# A helical minibinder against a Pseudomonadota replication protein

An arginine stood out among the mostly nonpolar side chains of one helix in the binding site, offering both a positive charge and a long stem to lean against. The target was a replication protein from Pseudomonadota, possibly a single domain of it, and the binder was a 64-residue miniprotein with two helices. All structures here were computed, and every change in binding is a prediction rather than a measurement.

Target sequence: MRQSGAAWVNIQSGYLDEGNGPILQPIPYGVMPRLALAWVSTIAVRNKEREIRIGDSAAEFLRLMGMGYDGRRYSTLRKQMHALAACRLQLGFKGRTYNGQPIEQFDAWIANRNSKQRLLWPGTMVLSEGYFNSLIDSAVPLDNRALIALKGSALALDIYAWLAHRLHRIEGRGTKLYWKPLREQFAQEYTGKDPDKDFKKKFVPALRKELAVYPQAKVSQIRGGFLLVGSPPPIPYKGGPLK

Starting binder: DDDEAILYALYFFLRRLLKAWRLLAARNGGDDDDAEEEARELYRLFTKMMDRFFEEERERRRRR

Predicted complex (target, then binder):
């Protein structure tokens, strides 16, 4: 990945033993595994624990993720959670890379462990230590006063959190970002005739609003996008990359 | 409060992760029509889920 957008992802399929030896799983696909990973990641960080209760049933877990239950969703949930548990995930930000399985323990819903036994709902999920540490290291503290000032604009908050994470890790003369990668990072749903123009109309005011509450940020508009220059984090303390 | 600040940082990190994951899956031969509908559904559900986490955190803050 050669774009200056900072974040990247690589996902590889893996093997899972469903009770009869290892079976190659597909790459996790669809809304289910993505939302499940986001949900368990949030719980893990909030509780500061890698072991997550996912409810007592498939129906409960689907409800926790904001999805309605039906029988097809149970089969999809089972398949996609097996794929997620088996996969290897590489996450990259400049200066930090996680590489490994995100889920350390997810007792597979075993179909043939014993010919008389049904598949059981596992009840818990354990994130790998490496993935969990990546989550903790990625949660750079934000200035609560800025969050309050920006709470009326989801885009301004998105930009603020991104710059707080990104700017203090930039070295040298800075990084240029063009409009198309910026639009794809922040606004996936622009599908009009000229999506860069539509995006600019929303992005520039939002950026100005967040810069008013993050004045240390060295961001300037250039032809074709923006120049980001190394800047201190919004909270001056040892908790940035040095901590 | 540090907990709300951490939730915001995590929300935007996860949003970027899910976006990058979707682009990777589409590049690897996913169904194009389903990919657009899937992206809208994912974004809607993820936003709804994170809004619940933020409301829970604000309630915990008010009780302190």
């Amino acid at each position: 990945m050669r774009q200056s957008g900072a974040a990247w992802v690589n996902i590889q399929s893996g093997y899972l033993d469903e009770g009869n030896g290892p079976i190659l799983q597909p790459i996790p696909y669809g809304v289910m595994p993505r939302l499940a990973l986001a949900w368990v990641s949030t719980i893990a960080v909030r509780n500061k624990e890698r072991e997550i209760r996912i409810g007592d049933s498939a129906a409960e877990f689907l409800r926790l993720m904001g999805m309605g239950y039906d029988g097809r969703r149970y089969s999809t949930l089972r398949k996609q959670m097996h794929a997620l548990a088996a996969c290897r995930l590489q996450l990259g930000f400049k200066g930090r890379t996680y590489n490994g399985q995100p889920i350390e323990q997810f007792d597979a819903w075993i179909a043939n462990r014993n010919s008389k036994q049904r598949l059981l709902w596992p009840g818990t999920m354990v994130l790998s230590e490496g993935y969990f540490n990546s989550l903790i290291d990625s949660a750079v503290p934000l200035d609560n006063r800025a969050l309050i000032a920006l709470k009326g604009s989801a885009l301004a908050l998105d930009i603020y959190a991104w710059l707080a994470h990104r700017l203090h890790r930039i070295e040298g003369r800075g990084t240029k970002l063009y409009w198309k990668p910026l639009r794809e990072q922040f606004a996936q749903e622009y599908t009009g005739k000229d999506p860069d123009k539509d995006f600019k109309k929303k992005f520039v005011p939002a950026l100005r609003k967040e810069l008013a509450v993050y004045p240390q940020a060295k961001v300037s508009q250039i032809r074709g996008g923006f120049l980001l220059v190394g800047s201190p984090p919004p909270i001056p303390y040892k908790g940035g990359p040095l901590k | 409060d540090d907990d709300e600040a951490i939730l915001y940082a995590l929300y935007f990190f996860l949003r970027r992760l899910l976006k990058a994951w979707r682009l990777l899956a589409a590049r690897n031969g996913g169904d194009d029509d389903d990919a657009e509908e899937e992206a809208r559904e994912l974004y809607r559900l993820f936003t709804k889920m994170m809004d619940r986490f933020f409301e829970e955190e604000r309630e915990r803050r008010r009780r302190r």

That arginine was target R34, initially flanked by binder L18, W21, E38 and L42. Substitutions always refer to the binder, and each design was compared with the baseline, the best sequence up to that point.

## Helix 1 and the surroundings of target R34

F13H, K19R and L24Q together gave a far better predicted binder. K19 had only grazed target Q185 and Q188, whereas R19 formed a salt bridge with target E189, plausibly helped by arginine's longer reach. H13 kept the phenylalanine's contacts with target F93 and S138 but lost L135, and Q24 stayed on target V9 while trading I11 for N10. No substitution could be credited alone, and all three entered the baseline.

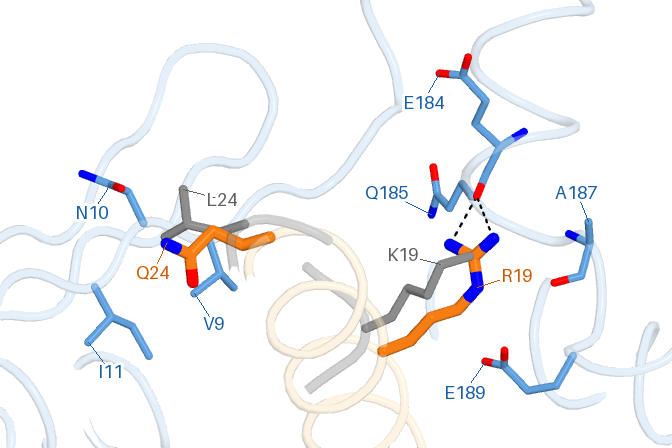
K19R and L24Q near target V9, I11 and E189, with old side chains in gray, new ones in orange and target residues in blue. Dashes in these pictures mark polar contacts in a single prediction; some don't hold up in repeat predictions, and the text doesn't count them.

The predicted effect of A5D with H13F was negative. The phenylalanine regained target L135, and D5 touched target P141 as well as L142, the alanine's partner. Placing a carboxylate against these nonpolar residues may have been costly, though the loss of histidine could also have mattered. The baseline stood.

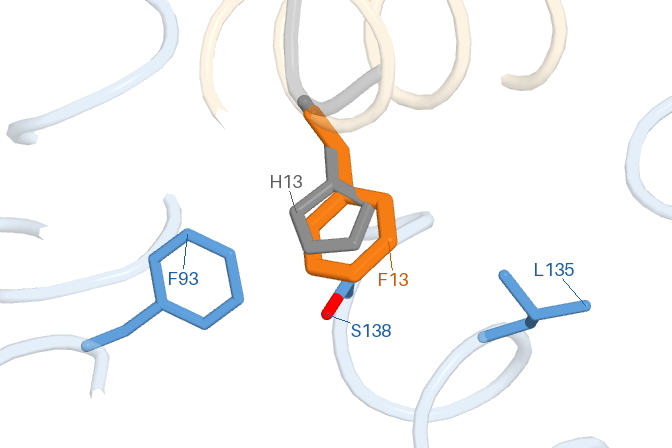
H13F beside target F93, L135 and S138.

A design with I6R and L42E was superior by the score. E42 kept the leucine's contacts with target V31 and R34 and added a salt bridge to R34, a natural pairing for an acidic side chain. R6 still lay against target P141, as the isoleucine had, and also hydrogen-bonded to the backbone of target A139. Binder E38 lost its hold on target G30. Both substitutions were carried forward.

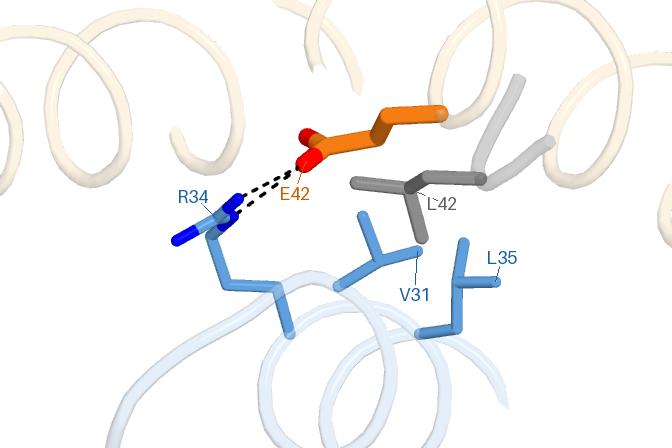
L42E with target V31, R34 and L35.

D1F, L18F and R19K made a poorer predicted binder. Position 1 hardly reached target N144 with either residue, and F18 met the same target R34 and A38 as the leucine. R19 had rested along target E184, Q185 and Q188 in this baseline, and K19 stayed there, making backbone hydrogen bonds. These contacts did not explain the decline, and the design was dropped.

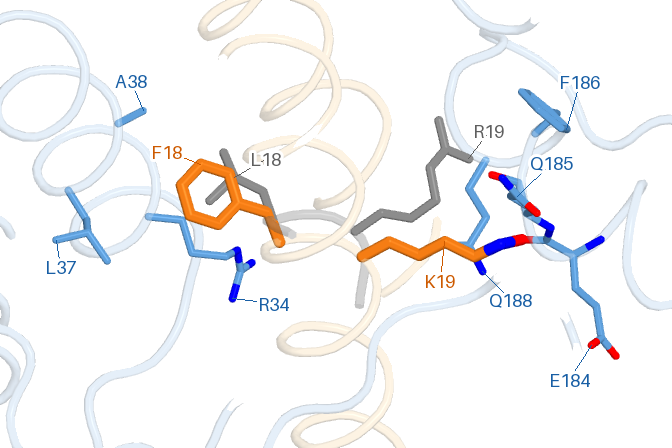
R19K and L18F with target R34, A38, E184, Q185 and Q188.

## The nonpolar core

H13I with W21T was far inferior by the score. W21 had filled a pocket formed by target I11, P28, P33, R34, L37 and L84, of which the small threonine reached only I11 and R34. I13 gave up the histidine's contact with target F93 and its hydrogen bond to target S138. The emptied pocket was a likely cause, though not an isolated one, and neither substitution was kept.

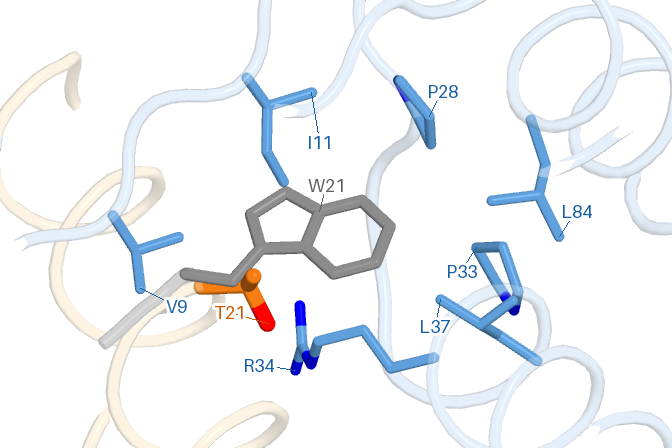
W21T among target I11, P28, P33, R34, L37 and L84.

For D1E, F46K and M49D, the predicted effect was strongly negative. The variant could not be placed reliably on the target, so its contacts were unknown. In the baseline, D1 was peripheral, but F46 covered target L35 and A38, and M49 lay against target W39 and M65. Charges on this greasy face would probably have shed water without finding partners. The baseline was retained.

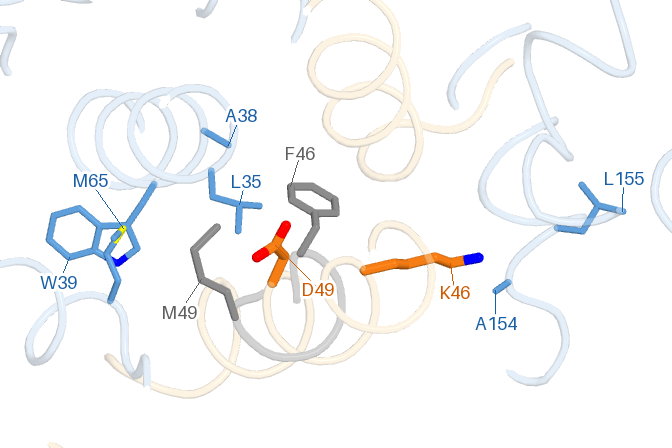
F46K and M49D near target L35, A38, W39 and M65, with the variant laid onto the earlier design's pose.

Combining L14Y, M49E and F53L produced a much poorer predicted binder, again with an uncertain binding mode. L14 had sat against target A38 and S41, where tyrosine may have been too bulky. Glutamate put a charge where M49 had met target W39 and M65, and leucine removed the ring with which F53 spanned target T42, I43 and R46. All three were discarded.

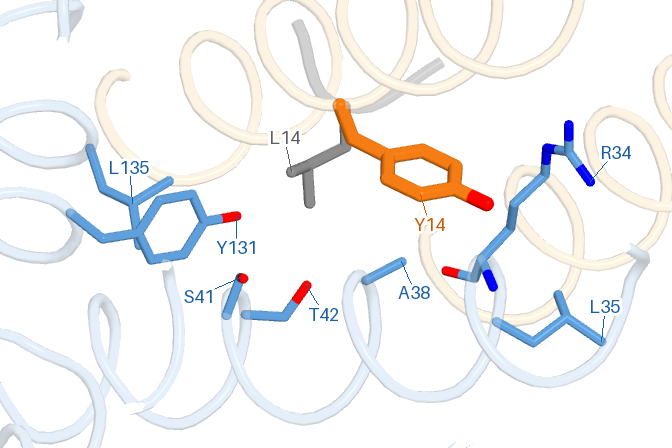
L14Y near target A38, S41 and T42.

The predicted effect of L14N and R16T was also heavily negative. N14 hydrogen-bonded to target T42 and the backbone of A38, but lost the leucine's contact with S41. R16 had formed a salt bridge with target D158 and leaned on W162 and Q185, while the short T16 merely brushed target A7 and F93. The new hydrogen bonds apparently could not make up for the lost packing and charge pairing, and the baseline held.

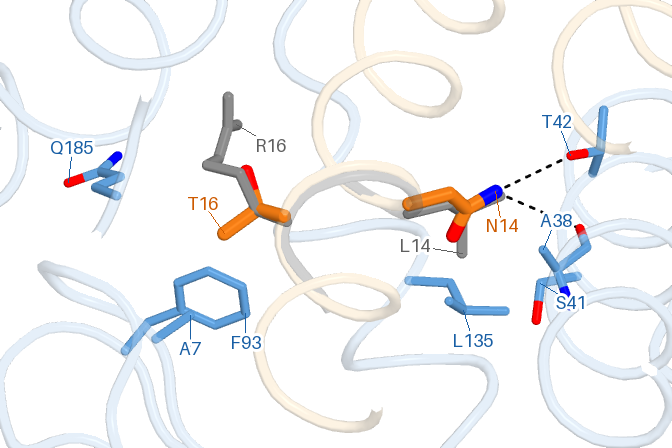
L14N and R16T with target A7, A38, S41, T42, F93 and Q185.

By the score, A5L with L45M was markedly inferior. The binder shifted on the target: position 5 moved from target L142 to N144 and L147, and position 45 kept target L35 but exchanged M67 for R73. Binder R6 came away from target A139 and P141. Since both aspartate and leucine at position 5 appeared in poorer designs, that spot may have suited a small residue. Neither substitution was adopted.

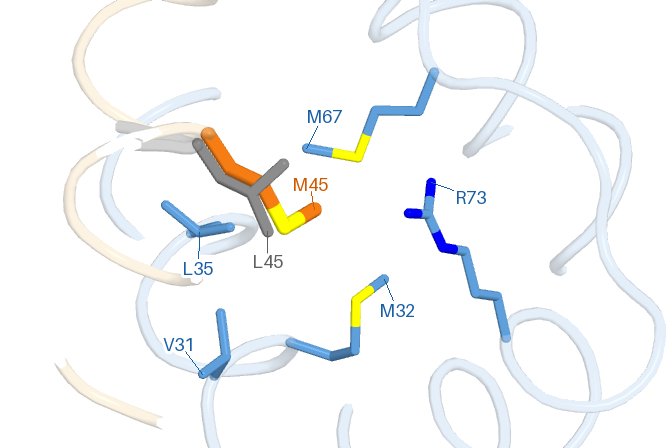
L45M near target L35, M67 and R73.

L10M with R16Y yielded a far poorer predicted binder. No dependable arrangement of the complex emerged. L10 had bridged target V45 and L135, a fit that flexible methionine may not have reproduced. Tyrosine, like threonine before it, could not supply R16's salt bridge to target D158. The baseline was unchanged.

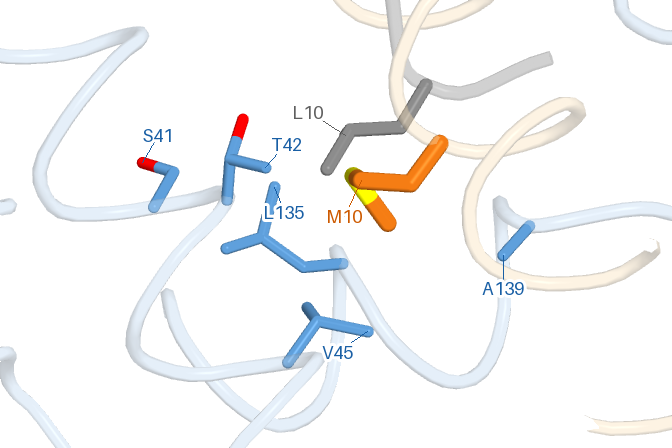
L10M near target T42, V45 and L135.

## The rim, from target N144 to E189 and the N-terminal strand

The predicted effect of D32Q with Y43H was positive. Y43 had made only glancing contact with target E189, whereas H43 settled against target A154 and hydrogen-bonded to the backbone of K151. A compact polar ring seemed to suit this spot. Q32 just skimmed target T191, where the aspartate had had no stable partner, and binder D2 gained a salt bridge with target K238. Both substitutions joined the baseline.

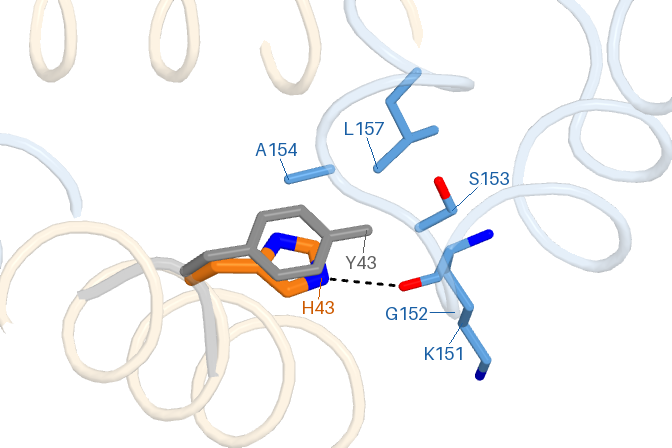
Y43H near target K151 and A154, with the old binder laid onto the new pose.

Y11I and F54M were together far inferior by the score. Y11 had rested on target L147, but I11 met target T42 instead. M54 engaged target N144, L147 and I148, where the phenylalanine had scarcely reached L147. Binder F12 lost target Y160, and the bridge from binder D2 to target K238 broke. The aromatic rings may have supported the wider fit, and both were retained.

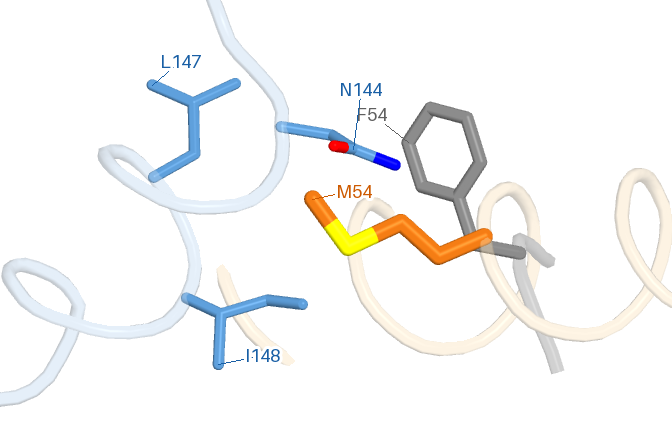
F54M beside target N144, L147 and I148.

A much poorer predicted binder came from L17W with Q24F. W17 touched target L91 just as the leucine had, and F24 lay against target R2 and V9, where Q24 had only brushed V9. However, binder R16 lost a backbone hydrogen bond to target G5, and binder A20 parted from target W8. The larger rings may have crowded the target's N-terminal segment, and they were not carried forward.

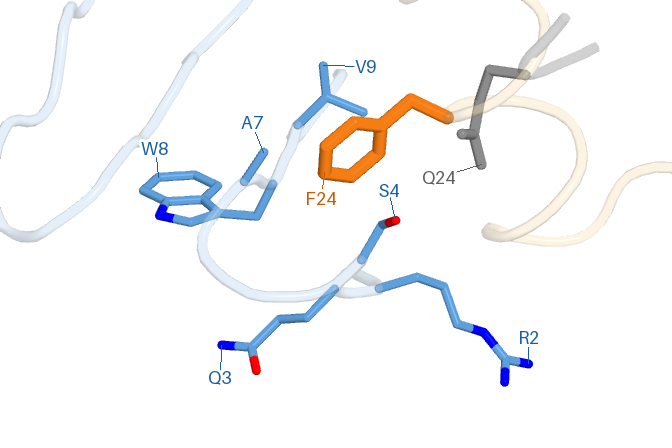
Q24F near target R2, W8 and V9.

E36Y with A39Y had a negative predicted effect. E36 had touched target E189 and Y190 and formed a salt bridge with target K202, whereas Y36 found no lasting partner. Y39 contacted only target E189, as the alanine had. Losing the charge pair was a plausible cost, and the baseline stayed in place.

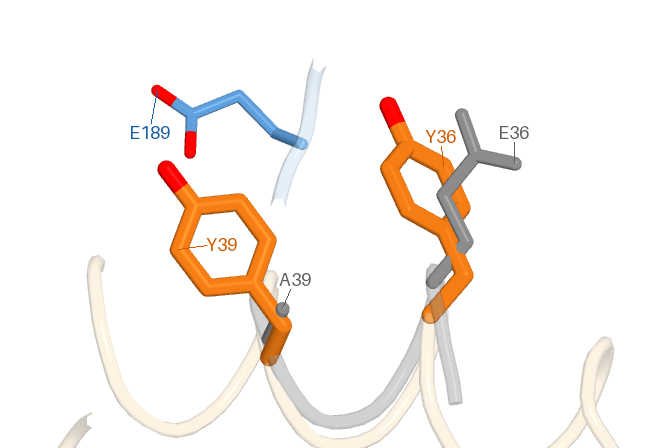
E36Y and A39Y near target E189, with the old binder laid onto the new pose.

The design carrying D2N, R19H and L23F was greatly inferior by the score. N2 lost the aspartate's salt bridge with target K238. R19 had paired with target E189 and hydrogen-bonded to the backbone of Q185 and F186, but the shorter, largely neutral H19 did neither. F23 slipped away from the leucine's partners, target Q188 and E189, and binder R22 also lost its bridge to E189. This weakened polar network probably contributed, and the design was set aside.

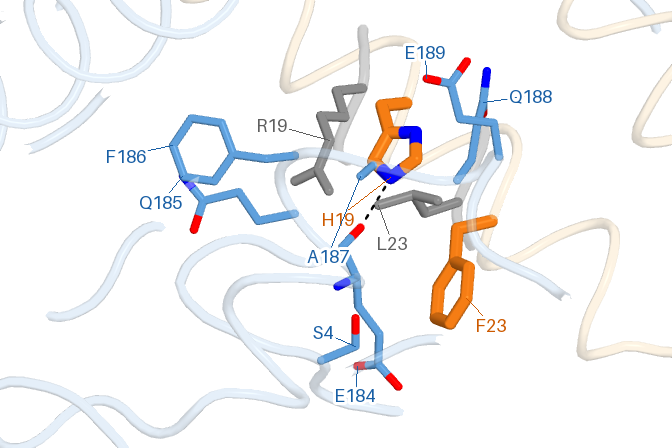
R19H and L23F with target Q185, F186, Q188 and E189.

## What the target wants from a binder

The best design carried I6R, F13H, K19R, L24Q, D32Q, L42E and Y43H. It was a far better predicted binder than the start, with a confidently modelled interface.

Final binder: DDDEARLYALYFHLRRLLRAWRLQAARNGGDQDDAEEEAREEHRLFTKMMDRFFEEERERRRRR

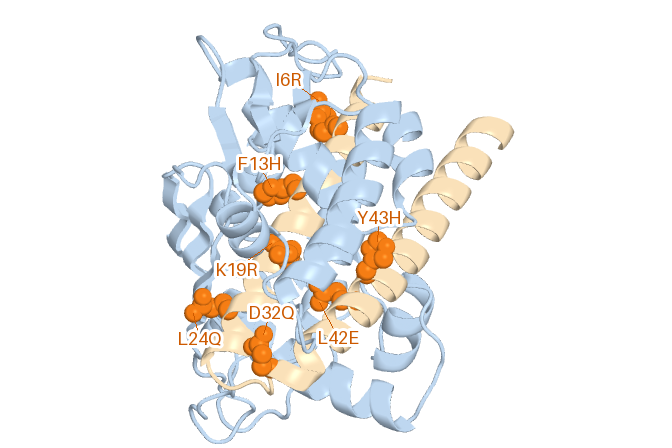
The final complex, with the target in pale blue, the binder in pale orange and side chains that differ from the start as orange spheres.

Because substitutions came in groups, the preference at any single position remained an inference. The predictions favored a nonpolar core: binder L10, L14, L18, L45, F46, M49 and F53 along the target helix from R34 to R46, a large ring at W21 in the pocket by target P28 and L37, and aromatic Y11 and F12 near target L147.

Around that core they favored well-placed polar groups. Binder E38 and E42 paired with target R34, D2 with target K238, and E36 with target K202. Binder R15 met target D158, R19 reached target E189 and the nearby backbone, and R16 and H43 hydrogen-bonded to the backbone of target G5 and K151, respectively. Histidine at position 13, against target F93, was also part of the favored set.

The predictions argued against charges at binder positions 46 and 49, shrinking W21, enlarging A5, replacing L14 or R16, and adding bulky rings at 17, 23 or 24. They also argued against trading the rim's salt bridges for neutral side chains.